The binder covers a largely hydrophobic helical face of its target, a CRP/FNR family transcriptional regulator from Neolewinella, along with neighbouring strands and loops. It is a 70-residue minibinder with two helices.

Target: MELNAAYIRRHLPGIQDDLLIEDLVEHGVLQSFPAGQIVLTDQQYIDYVPLITKGGVKVVRHTEDHHQLFLYFLRPGETCAMTLSSCLKRETSKVRAKTIAETEIVLLPVGRVYYYTRHFAGWNEYSLQSFRLKFDSILSAFEGMAFAPLEERTASYLRDIANISASKEITITHGALAEDLGASRVGMSRILKRLEEAGVLHLGRGSITLSSLQG

Starting binder: MRRRDDRFRRRRQRRRRRRAIRRFRRIARRFRAALRAVSRGDGSPDFETSVEKLSSALESLMDLLEELRR

A model of the two together, with the target as the first chain:
């Protein structure tokens, strides 16, 4: 696959400055990743800021009690606000990121991020949009946890994954799903069985298949 | 006796939840205000300082989300 201006205009419509696009083509690295690949490990310094062009990424944070907290997904057109923040503050990553589908990413060296921040208003506008989108995601997660039962949150989370991967079949274990949503494995298995009995999904070996693509 | 303990526990949980929601809304209002100010270009000369404020607010919201999960 080849990184060129047409690719950037098609997949990163939030970036419209021609000189910025030319610099992204020259200095960005386009890579493809299979589903399930860790692309950012916490406690590492940031070498690249990711611009997602296809597929999607799950972002989590380790908690003080050694569990993980699901934060949000990154979708095509987006960058990671927390990665950008760590880059600008010259700190190690506070988040971990893993692909949830076959994913294409433009990897932008941090040196270019520093340069763009000072020289391109269009980059700054794009970056601010990333913070706004992550705020909306965290607000939605908070409202879910404050007012929605776990069964509802589970169905919604699975629909988000299905939409990002463009597939009704989701490869995830009950244990992994429980970890993402802050539940016990046994509790999650019971919820999944109730959802299956209700016709919302079908449970397979290491997979969950939603009954409907409407989500 | 156990019913009394459960009732106090539920009442205490509801108070903790209400406090977390109020605090979340307060931080969210500051985030929105900071974002509006930077987006309008209202004379802030320091984009990096604005990003630091937005990032700090997001981190605080994530901490509250983690607290609510427990």
């Amino acid at each position: 696959m080849e990184l060129n201006a047409a690719y950037i205009r098609r997949h990163l419509p939030g970036i419209q400055d021609d000189l910025l696009i030319e610099d992204l083509v020259e200095h960005g690295v386009l890579q493809s990743f299979p589903a399930g690949q860790i692309v950012l490990t916490d406690q590492q310094y940031i070498d690249y800021v990711p611009l997602i062009t296809k597929g999607g990424v799950k972002v989590v944070r380790h908690t003080e009690d050694h569990h993980q907290l699901f934060l949000y997904f990154l979708r095509p057109g987006e960058t990671c606000a927390m990665t950008l923040s760590s880059c600008l503050k010259r700190e190690t990553s506070k988040v971990r990121a893993k692909t949830i589908a076959e994913t294409e990413i433009v990897l932008l060296p941090v040196g270019r991020v520093y340069y763009y921040t000072r020289h391109f208003a269009g980059w700054n506008e794009y970056s601010l949009q990333s913070f706004r989108l992550k705020f909306d995601s965290i607000l939605s997660a908070f409202e879910g946890m404050a007012f929605a039962p776990l069964e509802e949150r589970t169905a919604s989370y699975l629909r988000d994954i299905a939409n990002i991967s463009a597939s009704k079949e989701i490869t995830i274990t009950h244990g992994a799903l429980a970890e993402d949503l802050g539940a016990s494995r046994v509790g999650m298995s019971r919820i999944l069985k109730r959802l299956e009995e209700a016709g919302v999904l079908h449970l397979g070996r290491g997979s969950i298949t939603l009954s409907s693509l409407q989500g | 006796m156990r019913r009394r303990d459960d009732r106090f526990r539920r009442r205490r949980q509801r108070r903790r939840r209400r406090r977390a929601i109020r605090r979340f809304r307060r931080i969210a209002r500051r985030f929105r205000a900071a974002l509006r100010a930077v987006s309008r270009g209202d004379g802030s000369p320091d984009f990096e300082t604005s990003v630091e404020k937005l990032s700090s607010a997001l981190e605080s919201l994530m901490d509250l989300l983690e607290e609510l999960r427990r």

All structures are computed, and every outcome is a prediction from a modelled interface, not a measurement. Each variant adds paired mutations to the template, the best binder so far, and is compared with it.

## Variant 1

According to the prediction, Phe24Ile with Leu65Thr makes the binder no better or worse at holding the target. Ile24, in helix 1, keeps target Leu139 and Phe142 but loses Ile138. In helix 2, the small, polar Thr65 retains target Leu69 and gives up Ala141, Phe142 and Met145. The starting binder remains the template.

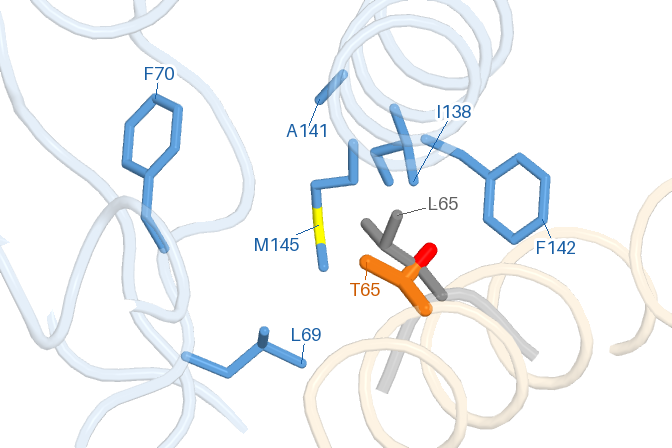
Leu65Thr near target Leu69, Ala141, Phe142 and Met145, with the old side chain gray, the new one orange and target residues blue. Each close-up shows one of several predicted models, with close polar atoms joined by dashes; the discussion ignores those that don't recur across predictions.

## Variant 2

Under Phe31Thr and Leu35Ile, predicted binding is essentially unaffected. In helix 1, Thr31 keeps target Phe135 but loses Phe131, while Ile35 keeps target Arg132 but loses Leu128. This stretch seems to tolerate thinner packing.

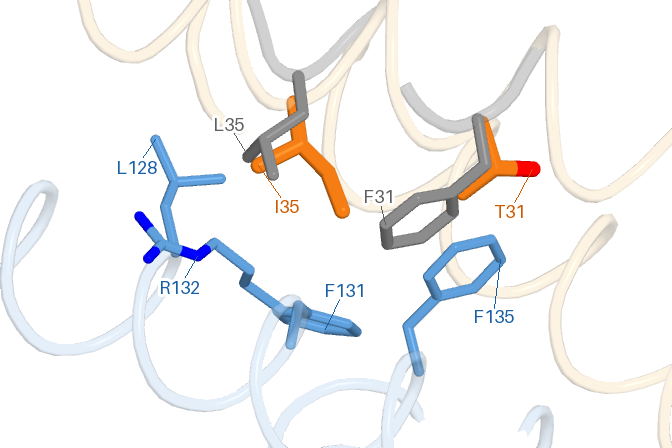
Phe31Thr and Leu35Ile with target Leu128, Phe131, Arg132 and Phe135.

## Variant 3

If Leu58Tyr and Leu68Gln were made, predicted binding would be compromised. In helix 2, Tyr58 adds target Ala81, Met82 and Ile138 to the leucine's partners and hydrogen-bonds to the target backbone. Gln68 loses target Met145 and Ala146. That lost hydrophobic cover, or the cost of burying a hydroxyl, may outweigh the gains.

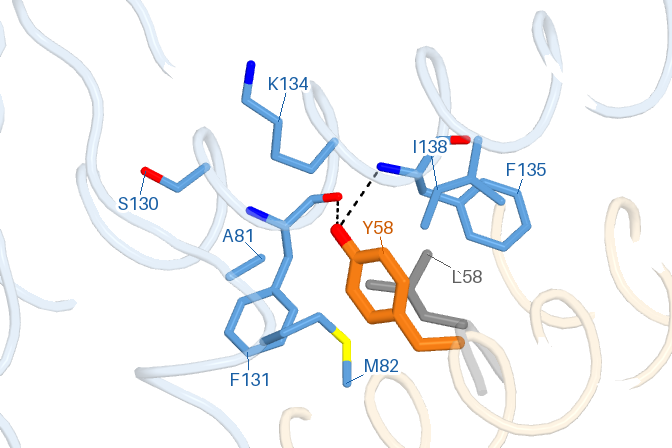
Leu58Tyr among target Ala81, Met82, Phe131, Lys134, Phe135 and Ile138.

## Variant 4

Phe31Leu with Ser55Asp is predicted to weaken the interaction. Leu31 loses target Phe131, as the tolerated threonine did, which casts suspicion on Asp55 in helix 2. The aspartate keeps the serine's hydrogen bond to target Ser85 and pairs with target Lys89, but binder Glu59 loses its own salt bridge to that lysine.

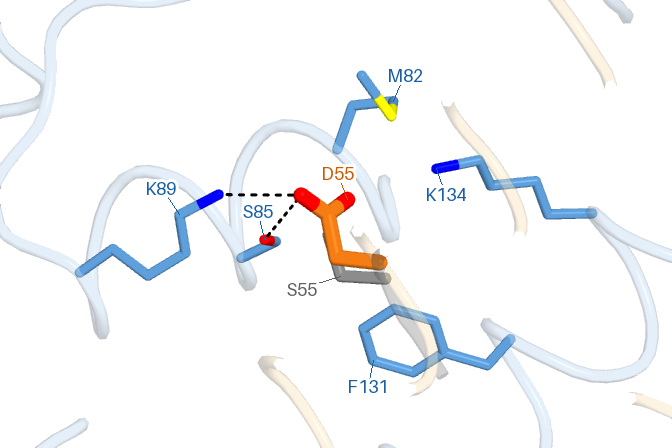
Ser55Asp beside target Ser85 and Lys89.

## Variant 5

The prediction has Ala28Tyr with Ser55Gln making the binder worse at holding the target. Tyr28, in helix 1, extends from target Phe135 to Leu139, and Gln55 still hydrogen-bonds to target Ser85. Binder Arg32, Leu58 and Glu59 each lose some packing, so the added bulk may disturb the fit.

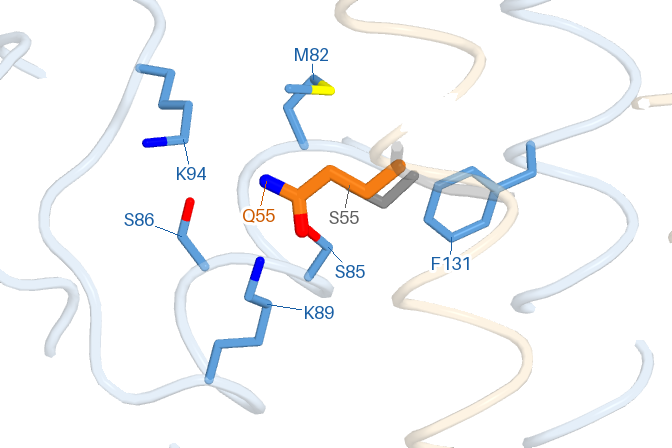
Ser55Gln near target Met82, Ser85 and Lys89.

## Variant 6

Under Phe47Gln and Arg69Tyr, modelled binding is worse. Early in helix 2, Gln47 keeps target Asn124 but loses the ring's packing against Thr117 and Leu128, a plausible cost. At the far end, Tyr69 trades the arginine's hydrogen bonds to the backbone of target Gln68 and Glu179 for one to Asp180.

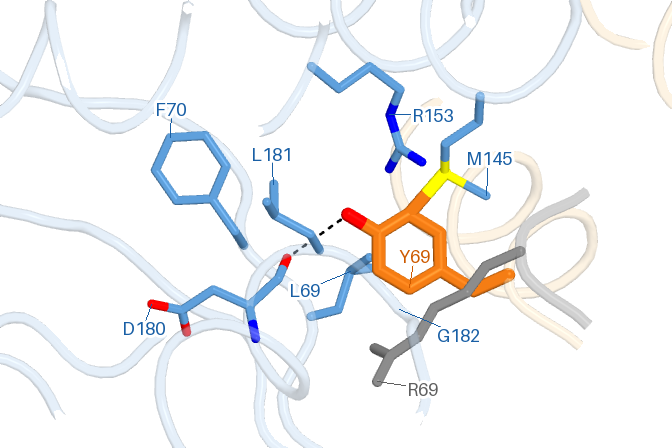
Arg69Tyr with target Leu69, Met145, Asp180, Leu181 and Gly182.

## Variant 7

If Glu59Lys and Arg69His were made, binding would be expected to stay much the same. Lys59, in helix 2, forfeits the salt bridge to target Lys89 and approaches the like-charged target Arg61. His69 packs much as tyrosine did and hydrogen-bonds to the backbone of target Gly182, possibly compensating. The template is still the starting binder.

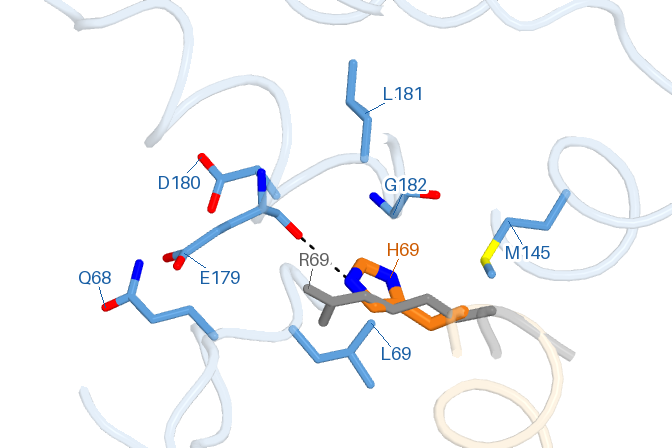
Arg69His with target Leu69, Met145, Leu181 and Gly182.

## Variant 8

Ser39Ala with Asp42Pro strengthens the predicted interaction. Neither original residue touches the target consistently, nor does Ala39 here. Pro42, in the loop between the helices, meets target His119, Phe120 and Ala121, and binder Gly43 gains a backbone hydrogen bond with target Arg118. Proline may stiffen the loop in a useful shape. Both mutations enter the template.

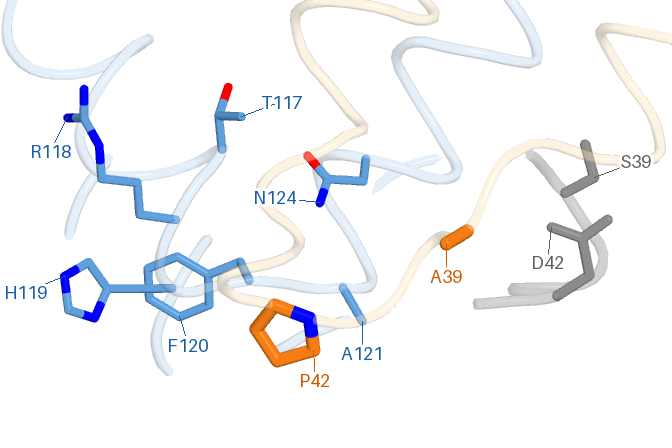
Asp42Pro and Ser39Ala near target Arg118, His119, Phe120 and Ala121, with the old binder laid onto the new pose.

## Variant 9

According to the prediction, Phe24Ala with Leu58Phe makes the binder better at holding the target. Ala24 retains only target Phe142. Phe58 keeps target Phe131, Phe135 and Ile138 and adds Ala81, Met82 and Lys134. The ring appears to fill the same hydrophobic pocket as tyrosine, without a hydroxyl to bury, although its effect is not isolated. Both mutations are carried forward.

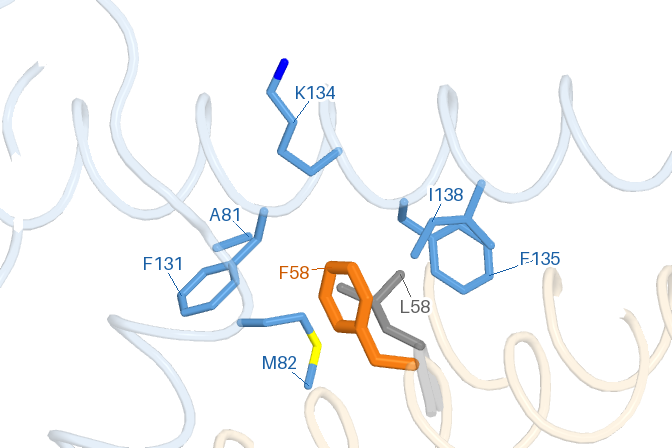
Leu58Phe among target Ala81, Met82, Phe131, Lys134, Phe135 and Ile138.

## Variant 10

Under Gln13Arg and Arg69Ser, computed binding is about the same. Binder position 13 has no lasting target contact with either side chain. Ser69 keeps target Met145 and exchanges His67 and Gly182 for Leu69, suggesting that the arginine is dispensable.

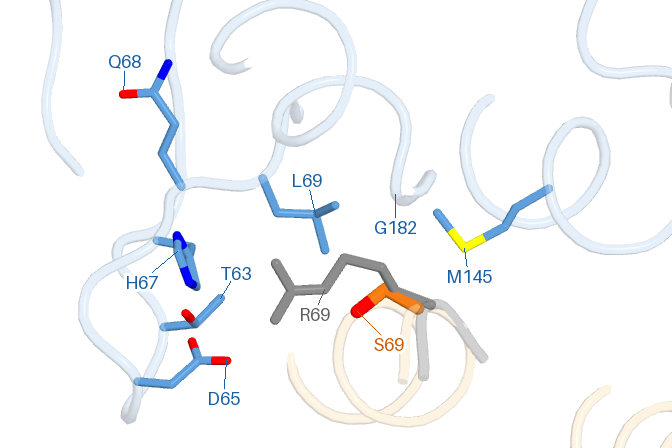
Arg69Ser near target His67, Leu69, Met145 and Gly182.

## Variant 11

If Leu54Phe and Leu68Trp were made, predicted binding would hardly change. Phe54, in helix 2, adds target Leu128 to Phe131, while binder Leu35 and Ala39 lose hold of Leu128. Trp68 covers the same residues as leucine and adds a hydrogen bond to the backbone of target Met145. The larger rings seem mainly to replace existing packing.

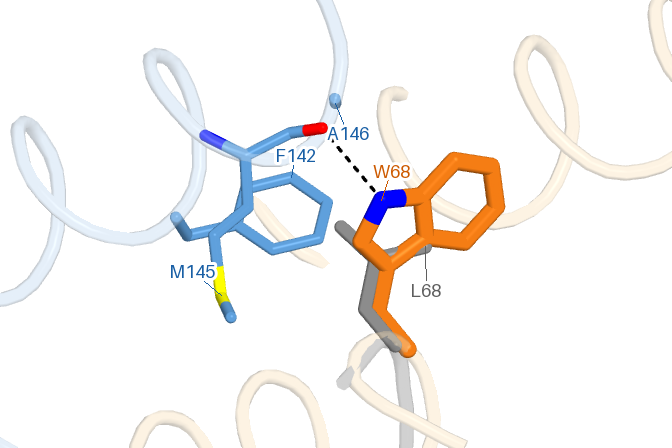
Leu68Trp against target Phe142, Met145 and Ala146.

## Variant 12

Ala39Ile with Leu64Lys is predicted to weaken the interaction sharply. At the end of helix 1, Ala39 rests against target Leu128 in the current template, whereas Ile39 only grazes Leu128 and Arg132. Lys64, in helix 2, still meets target Phe142 but brings a charge to a hydrophobic patch. Either change could be responsible.

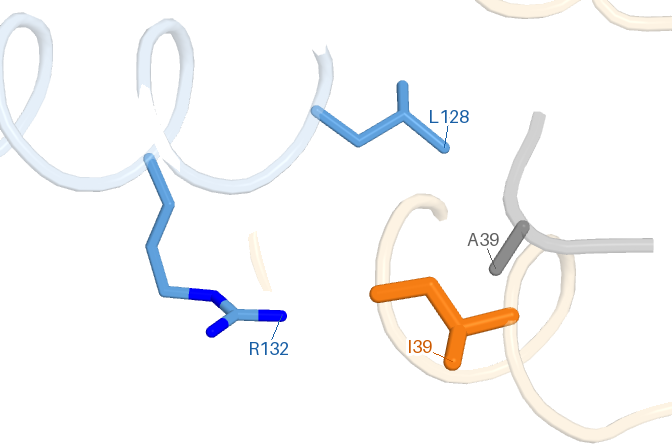
Ala39Ile near target Leu128 and Arg132.

## Variant 13

The prediction has Ala24Leu with Ser55Phe making the binder far worse at holding the target. Leu24 regains target Leu139. Phe55 contacts target Ser85, Leu88, Lys89 and Phe131 but cannot make the serine's hydrogen bonds to Ser85 and Lys89. Since binder position 24 has accommodated large residues before, bulk at the polar site of position 55 is the likelier cause.

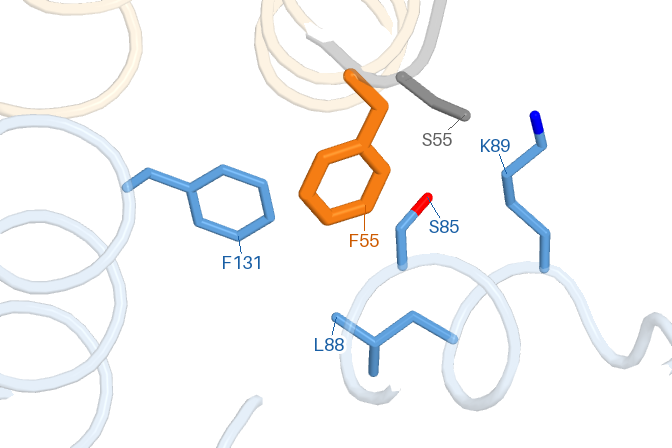
Ser55Phe with target Ser85, Leu88, Lys89 and Phe131.

## Variant 14

Under Val51Leu and Leu65Tyr, predicted binding is better. Leu51, in helix 2, touches target Leu88 just as valine does. Tyr65 keeps all the leucine's partners, reaches target Leu71 and hydrogen-bonds to the backbone of target Phe70. A ring with a satisfied hydroxyl plausibly suits this junction of helix and strand. The pair joins the template.

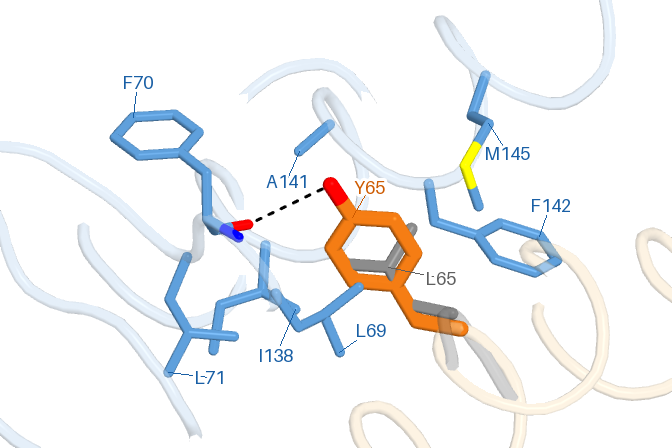
Leu65Tyr among target Leu69, Phe70, Leu71, Ala141, Phe142 and Met145.

## Variant 15

If Leu35Tyr and Glu59Arg were made, binding would be expected to suffer. Tyr35 keeps target Leu128 and Arg132. Arg59 loses the glutamate's salt bridge to target Lys94 and sits near the like-charged target Lys89, which binder Ser55 no longer engages. Repulsion may contribute, but lysine was tolerated here earlier, so charge alone is an incomplete explanation.

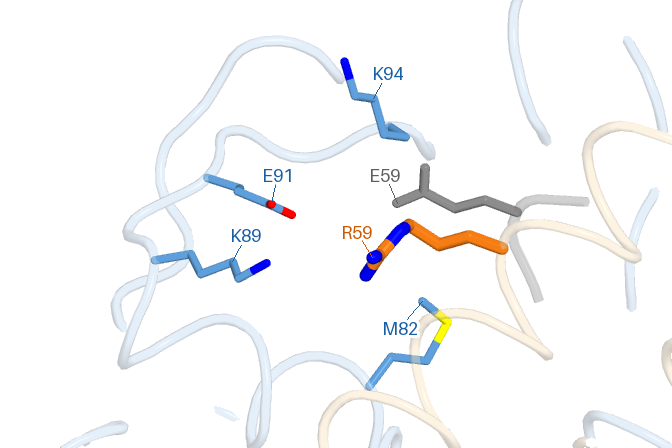
Glu59Arg near target Lys89, Glu91 and Lys94.

## Variant 16

Ala20Leu with Arg69Ser leaves the predicted interaction essentially alone. In helix 1, Leu20 only brushes target Phe142, against which the alanine packs. Ser69 gives up the arginine's backbone hydrogen bonds and salt bridge to target Glu179, again suggesting that this end position matters little.

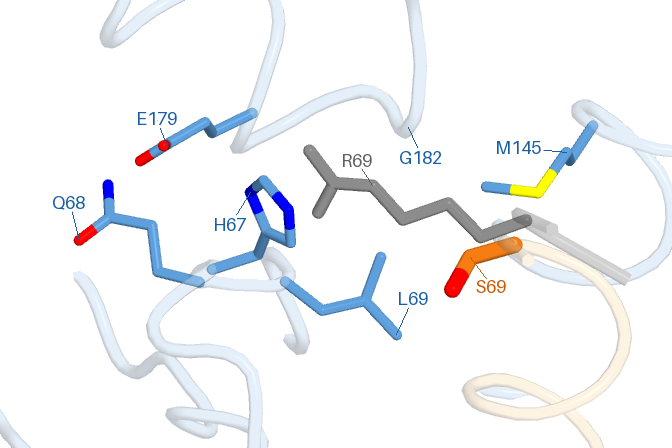
Arg69Ser near target Gln68, Leu69, Met145 and Glu179.

## Variant 17

According to the prediction, Glu59Asp with Leu61Phe makes the binder much worse at holding the target. Asp59 bridges to target Lys89 as well as Lys94, while binder Glu52 loses its bridge to Lys89. Phe61, in helix 2, adds target Phe142 to Phe135, Ile138 and Leu139. The contacts do not explain so large a drop, though the ring may overcrowd the core.

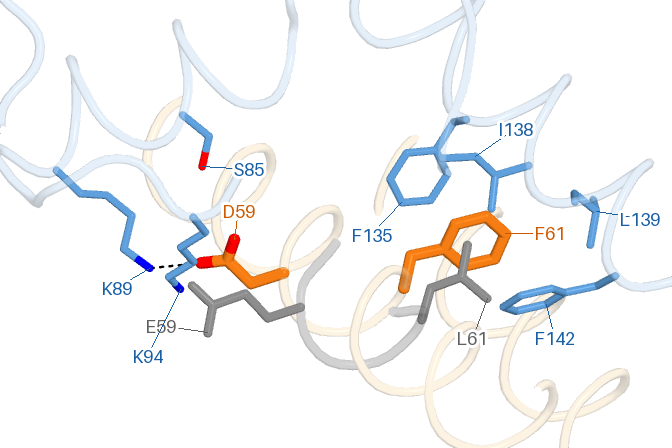
Leu61Phe and Glu59Asp with target Lys89, Lys94, Phe135, Ile138, Leu139 and Phe142.

## The resulting binder

Variant 14 is the best overall, carrying Phe24Ala, Ser39Ala, Asp42Pro, Val51Leu, Leu58Phe and Leu65Tyr. It is predicted to bind far better than the starting binder, with a confidently modelled interface.

Final binder: MRRRDDRFRRRRQRRRRRRAIRRARRIARRFRAALRAVARGPGSPDFETSLEKLSSAFESLMDLYEELRR

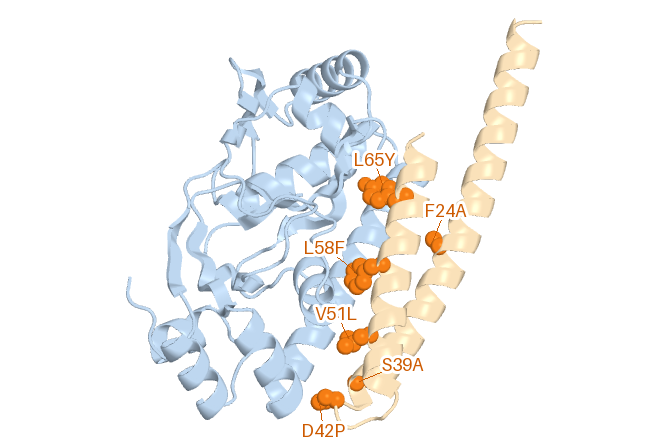
The final complex, with the target pale blue, the binder pale orange and side chains that differ from the start as orange spheres.

## What this target wants

The predictions favor hydrophobic cover along the target helix bearing Leu128, Phe131, Phe135, Ile138, Phe142 and Met145. On the binder, they favor phenylalanine at 58 to fill the pocket by target Met82, tyrosine at 65 to reach the target strand backbone, and proline in the loop at 42. Leucines at 51, 61, 64 and 68, phenylalanine at 47 and alanines at 24 and 39 complete this face. Binder Ser55 supplies a small polar side chain beside target Ser85 and Lys89, while binder positions 13 and 69 appear permissive.

The predictions argue against enlarging binder Ser55, since every replacement comes with weaker modelled binding. They also caution against polar or charged residues at binder positions 47, 64 and 68, extra bulk at 28, 39 and 61, and arginine or aspartate in place of Glu59. Because the mutations come in pairs, each single-position preference remains an inference.